A binder for this site on a DUF1917 domain-containing protein from Neoptera faces a mixed chemical problem. Exposed aromatic and aliphatic side chains offer greasy surface to cover, but among them lie charges, amides and backbone groups that need new partners if they lose their water. The variants below explore that balance in a 72-residue helical minibinder. Their structures are computer models, and every effect on binding is predicted from those models rather than measured.

Target sequence: MDAKFVFKCDVASKEIKNDCTLNPTDVTKGEAPWLWAKNNKYSLENVNGYCKVGKWMLFLSKADVNGIWTKIKEAVKTGDLWDAKVSTSADSEPLHAVIIYTKDYTDLDDVISVLDFLETSDIKPQGEVIRYKTDKQTGAGIYSRFNQKASIYDSKTIRQLKNNKRITDYFKPI

Starting binder: MSFEQFLRFYYAAVYAFNKAEETGSREEFDAAFPKLSPEKLAGLWDDLAENPPTVPEDYTEEDGEALRRELQ

In silico complex, binder last:
């Protein structure tokens, strides 16, 4: 089992990504726009061409990003996180983007468990609201405005959704 | 109802609740759910009010209006 598959919505190189000596602040965007940490023990799962991958997004200063990226690489190695990437340096961009992937945005327990890990490991600062988006396109277009323009969750709203599940009783799923 | 439809209904309900709190009037909230009985509307309101949720921070007023329109 390996995790070298590339996501359709967020295409990345299949080159070796877990070089622990490279810091995101020491690599320019022209050299490589992203550094990757990939989990070798899992394969990309797609059902009937439908992609359910989503991502938590952090935006970190240059002062913070190298230390946090080291924690993320270790978490991917241990299996606490699946796949992740971090943007490299550009003079015009004061913040580095850190992307932490999850396999299925409809699996709220999994998405929240990853969020819980990010908080308890101090990867995500306490009190900061971070955003969650999906990479997929829906064939029916139902999700396009929602998916293209706004996060489907953030670290505050996903827990509120879980805590307010009883309101679904008024609309009852099929 | 798919997960995506459930999520849209959830956020539409949250948006309508937040709007009613902002304006001080439930008329728009009650109008957003024309197929619910008054009893279900009161229950929905009470459940939301117990632990008031919000929509994601990058939602705009236009996004909330679009969600509400889809319930009609």
């Amino acid at each position: 089992m390996d995790a070298k598959f590339v996501f359709k919505c967020d295409v990345a190189s299949k080159e070796i990504k877990n070089d622990c000596t490279l810091n995101p602040t020491d690599v320019t965007k022209g050299e490589a726009p992203w550094l990757w940490a990939k989990n070798n023990k899992y394969s990309l799962e797609n059902v009937n061409g439908y992609c359910k991958v989503g991502k938590w997004m952090l935006f970190l200063s240059k002062a913070d990003v190298n230390g946090i990226w080291t924690k993320i690489k270790e978490a991917v190695k241990t299996g606490d996180l699946w796949d992740a990437k971090v943007s490299t340096s550009a003079d015009s961009e004061p913040l580095h983007a850190v992307i932490i992937y999850t396999k299925d945005y409809t699996d709220l327990d999994d998405v929240i468990s990853v969020l819980d890990f990010l908080e308890t490991s101090d990867i995500k600062p306490q009190g900061e609201v971070i955003r969650y988006k999906t990479d997929k396109q829906t064939g029916a277009g139902i999700y396009s405005r929602f998916n293209q323009k706004a996060s489907i969750y953030d670290s505050k709203t996903i827990r509120q959704l879980k805590n307010n599940k009883r309101i679904t009783d008024y609309f009852k799923p099929i | 109802m798919s997960f995506e439809q459930f999520l849209r209904f959830y956020y539409a309900a949250v948006y309508a609740f937040n709007k009613a709190e902002e304006t001080g009037s439930r008329e728009e909230f009650d109008a957003a759910f024309p197929k619910l009985s008054p009893e279900k509307l009161a229950g929905l309101w009470d459940d939301l009010a117990e632990n008031p949720p919000t929509v994601p921070e990058d939602y705009t007023e236009e996004d909330g209006e679009a969600l509400r329109r889809e319930l009609q």

Each variant is built on the best design so far, called the parent sequence. All changes are in the binder, and every residue numbered above 100 belongs to the target.

The first change is Asp63Phe, in the binder's fourth helix, where the aspartate only grazes the target's Lys149 and Ala150. The thing to know about Asp63Phe is that it is predicted to weaken the interaction. The ring reaches Phe146 and Asn147, but the binder's nearby loop suffers: Glu57 loses Val129 and its backbone hydrogen bond to Asp154, and Asp58 no longer rests against Arg131. Those losses probably outweigh the gain, and the parent sequence stays.

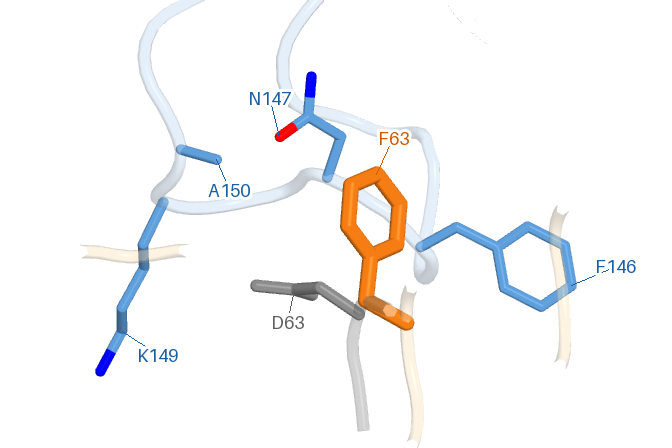
Asp63Phe, with the old side chain in gray, the new one in orange, and target residues Phe146, Asn147, Lys149 and Ala150 in blue. Dashes in these pictures mark polar contacts in a single prediction; the text goes by what most predictions agree on, which may be fewer bonds.

The first helix is changed by Leu7Ile and Tyr10Phe together. Leu7 touches the target's Tyr153 and Leu161, while Tyr10 lies against Leu161, Asn164 and Ile167 and hydrogen-bonds to the Leu161 backbone. What follows is a predicted impairment of binding. Ile7 keeps only Leu161, and Phe10 keeps its neighbors but lacks the hydroxyl for the hydrogen bond. Either loss could be responsible, and neither change is kept.

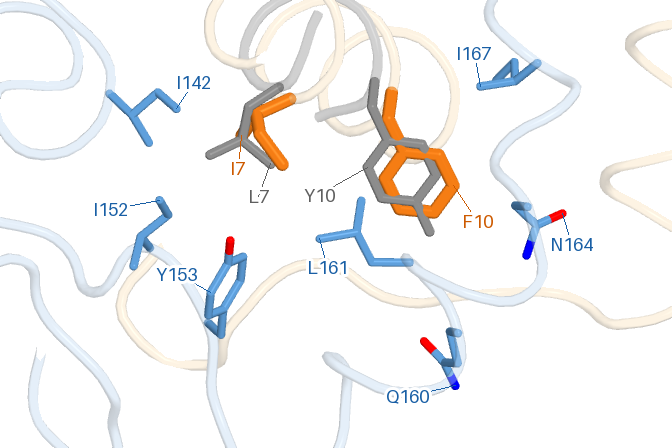
Leu7Ile and Tyr10Phe beside the target's Tyr153, Leu161, Asn164 and Ile167.

Glu50Asp shortens a third-helix side chain that forms a salt bridge with the target's Arg166. After this change, the binder is expected to match the parent sequence in affinity. Asp50 has no lasting contact with the target, so the bridge seems dispensable, perhaps because the binder's Asp47 also pairs with Arg166. Glu50 stays.

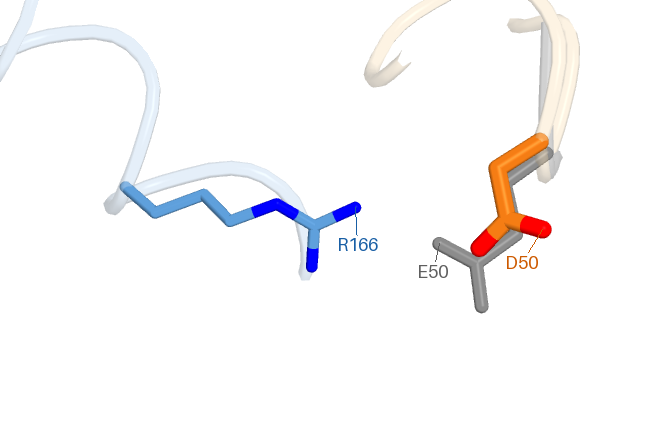
Glu50Asp and the target's Arg166.

Tyr59Trp enlarges an aromatic residue in the loop after the third helix, where tyrosine leans on the target's Phe146 and Ala150. The prediction flags this variant as probably tighter than the parent sequence. Tryptophan keeps both neighbors and adds a hydrogen bond to the Ser151 backbone. Its indole offers an NH donor within a broad nonpolar ring system, which plausibly suits a greasy patch edged by exposed backbone. Trp59 is carried forward.

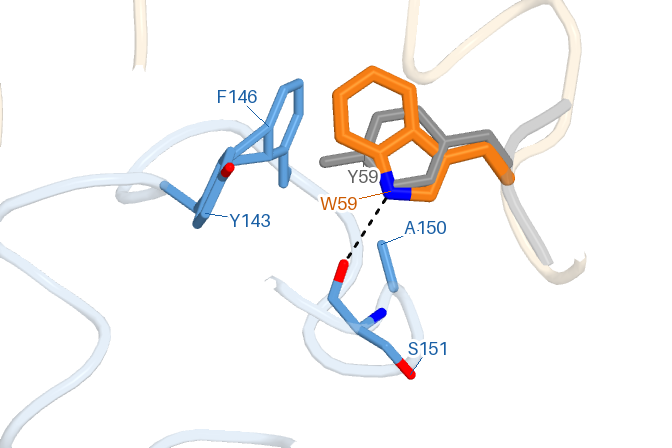
Tyr59Trp among the target's Tyr143, Phe146, Ala150 and Ser151.

Asp63Phe now appears alongside Trp59, replacing an aspartate that just brushes the target's Ala150. Compared with the parent sequence, it produces equivalent predicted binding. Phe63 meets Phe146 and Ala150, and this time the loop keeps its contacts, which may explain why the earlier penalty disappears. Elsewhere the first helix gains contacts while Met1 loses the target's Phe171. Asp63 is retained.

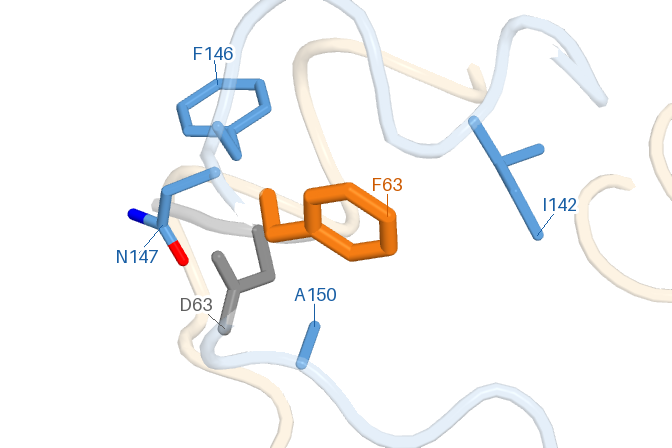
Asp63Phe with the target's Ile142, Phe146, Asn147 and Ala150.

Pro53Ser replaces a loop proline that sits against the target's Gln160. In the model, this change strengthens the interaction. Serine hydrogen-bonds to Asn164, as does the backbone of the binder's Asn51. Leu7 also regains Tyr153, and Tyr10 its bond to the Leu161 backbone, although Met1 leaves Phe171. A hydroxyl and a less constrained backbone may help the loop settle against the target's amide. Ser53 joins the parent sequence.

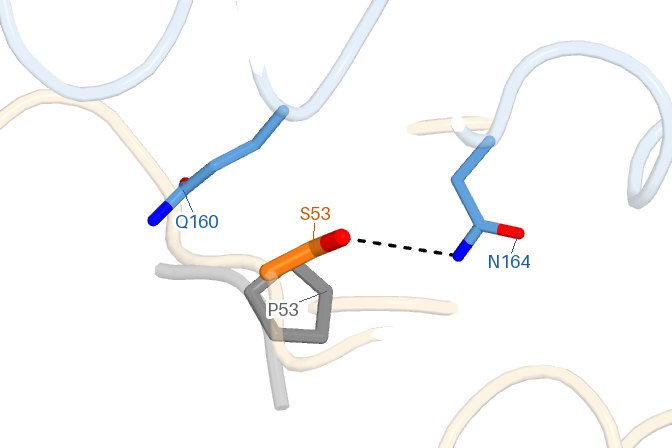
Pro53Ser next to the target's Gln160 and Asn164.

The next variant combines Glu4His in the first helix with Asp47Ser in the third. Glu4 touches the target's Ile142, while Asp47 forms a salt bridge with Arg166 and lies against Tyr170, hydrogen-bonding to it. The computed result is impaired binding. His4 bonds to Tyr105 and contacts Gly141 and Ile142, but Ser47 hardly reaches the target. The binder's Ala13, Phe33 and Leu36 all lose Phe171, though Met1 and Phe9 gain contacts. Removing the carboxylate is a plausible cause, but the pair cannot be separated, and both changes are dropped.

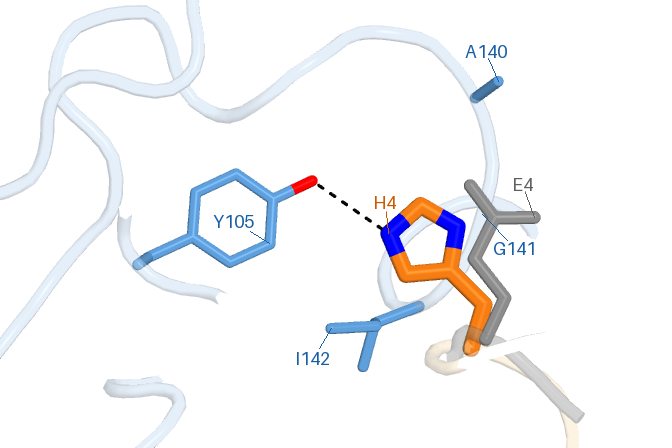
Glu4His near the target's Tyr105, Ala140, Gly141 and Ile142.

Asn51Asp puts a charge on a loop residue that nestles against the target's Asn164 and bonds to it through the backbone. After this change, the binder shows a predicted loss in affinity. Asp51 makes only glancing contact with Asn164, possibly because a carboxylate is harder to pull out of water than an amide. New contacts at Met1 and Ser53 apparently do not compensate, so Asn51 remains.

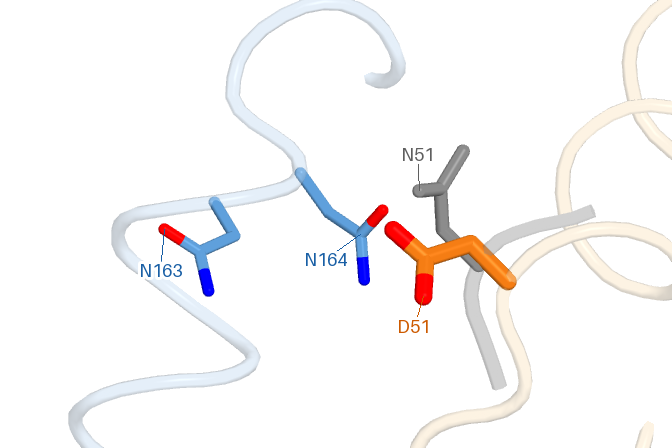
Asn51Asp beside the target's Asn163 and Asn164.

Phe6Gln and Arg68Leu come together. Phe6, in the first helix, contacts the target's Leu161, Lys165 and Thr168, whereas Arg68, in the fourth, has no persistent partner on the target. This pair is flagged in the prediction as probably tighter. Gln6 touches only Thr168, and Leu68 stays clear of the interface. Met1 picks up Phe171 and Ser53 picks up Gln160, while Trp59 loses Phe146. These contacts do not readily explain the gain, and neither change can take the credit alone. Both are carried forward.

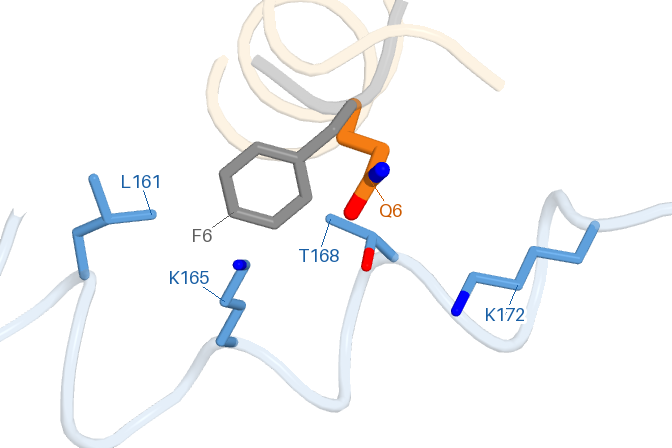
Phe6Gln with the target's Leu161, Lys165, Thr168 and Lys172.

Leu7Ile is next paired with Ser53Pro. Leu7 lies against the target's Tyr153 and Leu161, and Ser53 touches Gln160 and bonds to Asn164. Compared with the parent sequence, the pair produces equivalent modelled binding. Ile7 loses Tyr153, Pro53 keeps only Gln160, and Asn51 lets go of Asn164, while Tyr11 gains Leu161. The tie is hard to explain from contacts, and it suggests that serine's advantage depends on the surrounding sequence. Leu7 and Ser53 stay.

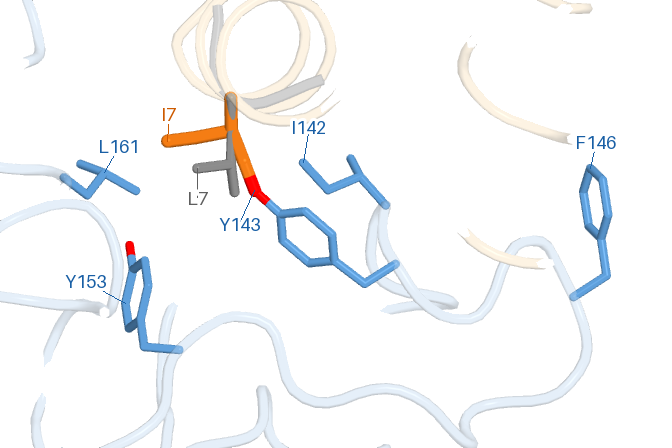
Leu7Ile among the target's Ile142, Tyr143, Phe146, Tyr153 and Leu161.

Gln6Asn shortens the first-helix amide that rests on the target's Thr168. Predicted affinity for this variant stays about the same. Asparagine still reaches Thr168, so the extra length seems unimportant. The parent sequence keeps Gln6.

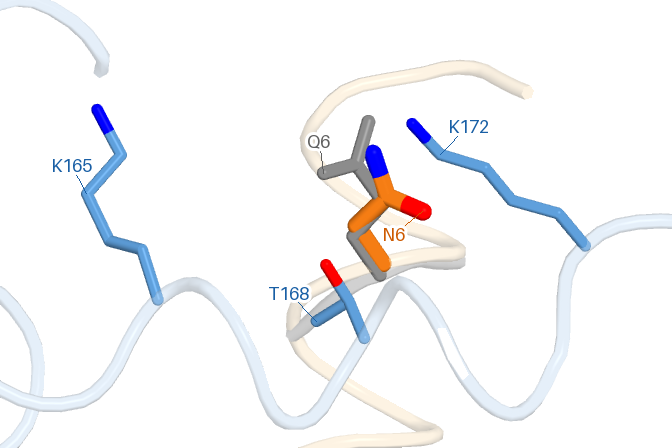
Gln6Asn near the target's Lys165, Thr168 and Lys172.

Phe9Met replaces a first-helix ring that contacts the target's Phe171. This change is expected to leave the interaction essentially alone. Methionine covers the same residue, suggesting that nonpolar bulk serves here with or without a ring. Phe9 is retained.

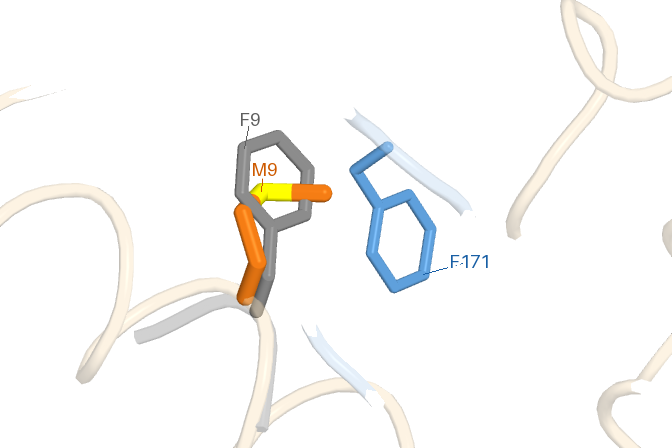
Phe9Met and the target's Phe171.

Phe3Tyr adds a hydroxyl to a first-helix ring lying against the target's Tyr105, Thr106 and Leu108. What follows for computed binding is no net effect. Tyr3 gains a hydrogen bond to Tyr153 and gives up Leu108, a trade that may roughly cancel. Phe3 stays.

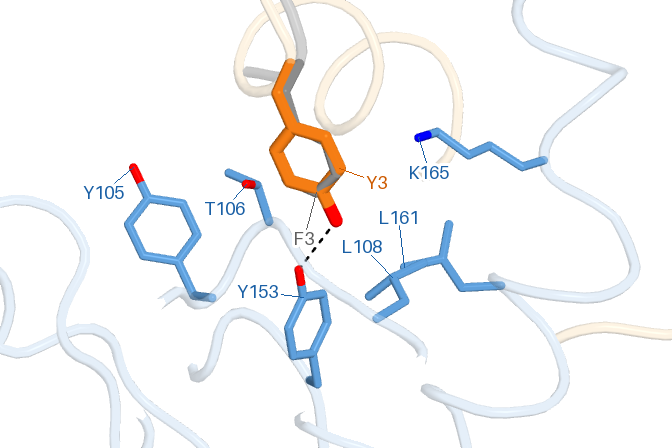
Phe3Tyr with the target's Tyr105, Thr106, Leu108 and Tyr153.

Gln6Glu turns the amide beside the target's Thr168 into an acid. Afterward, the binder shows predicted parity with the parent sequence. Glu6 keeps Thr168 and forms salt bridges with Lys165 and Lys172, and Trp59 regains Phe146. Exposed lysines are already well served by water, which may be why pairing with them earns so little. The change is not kept.

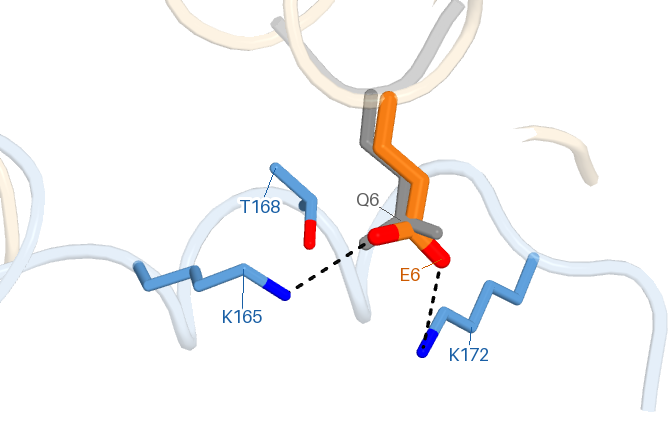
Gln6Glu beside the target's Lys165, Thr168 and Lys172.

Glu57Asp shortens a loop residue that touches the target's Val129 and hydrogen-bonds through its backbone to Asp154. The prediction marks it as probably indistinguishable from the parent sequence. Asp57 keeps the backbone bond and gains a salt bridge with Arg131, but it loses Val129 and brings its charge close to Asp154. Attraction and repulsion may offset each other, and Glu57 remains.

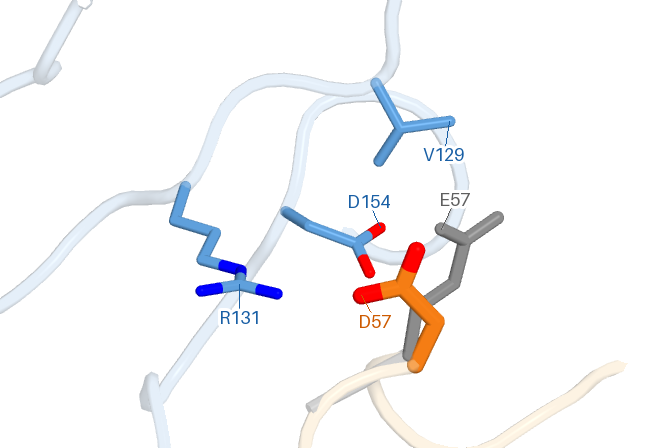
Glu57Asp among the target's Val129, Arg131 and Asp154.

The best design overall carries Phe6Gln, Pro53Ser, Tyr59Trp and Arg68Leu. Its predicted binding is far better than that of the starting binder, and its interface is modelled with confidence.

Final binder: MSFEQQLRFYYAAVYAFNKAEETGSREEFDAAFPKLSPEKLAGLWDDLAENPSTVPEDWTEEDGEALLRELQ

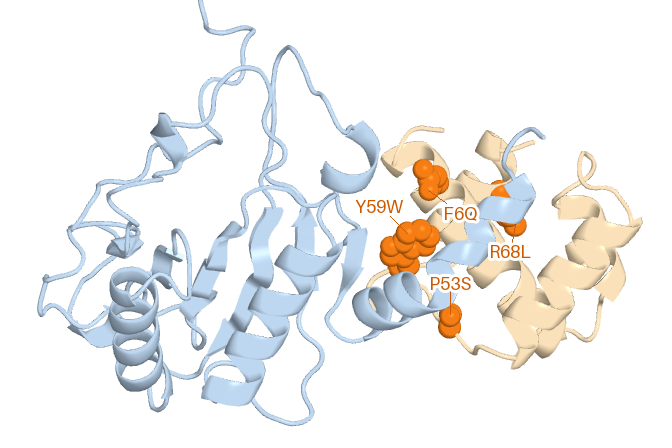
The whole final complex, with the target in pale blue, the binder in pale orange and the side chains that differ from the start as orange spheres.

Against this target, the predictions favor nonpolar cover secured by well-placed hydrogen bonds. The binder's Phe3 and Leu7 cover the target's Tyr105, Leu108, Tyr153 and Leu161, while Phe9, Phe33, Leu36, Leu44 and Leu48 gather around Ile167 and Phe171. Tyrosine is tolerated at binder position 3, as is methionine at 9. Tyr10, Tyr11, Asp58 and Trp59 all bond to the target's backbone, with tryptophan preferred over tyrosine at 59. Neutral polar residues at 51 and, less consistently, 53 suit the target's Asn164, and aspartates at 47 and 58 meet Arg166 and Arg131. Position 6 accepts glutamine, asparagine or glutamate alike.

The predictions argue against aspartate at 51, against bulk at 63 where it disturbs the loop and, more tentatively because the changes come in pairs, against removing the Tyr10 hydroxyl or the Asp47 carboxylate. Extra salt bridges from positions 6 and 57 bring no predicted gain.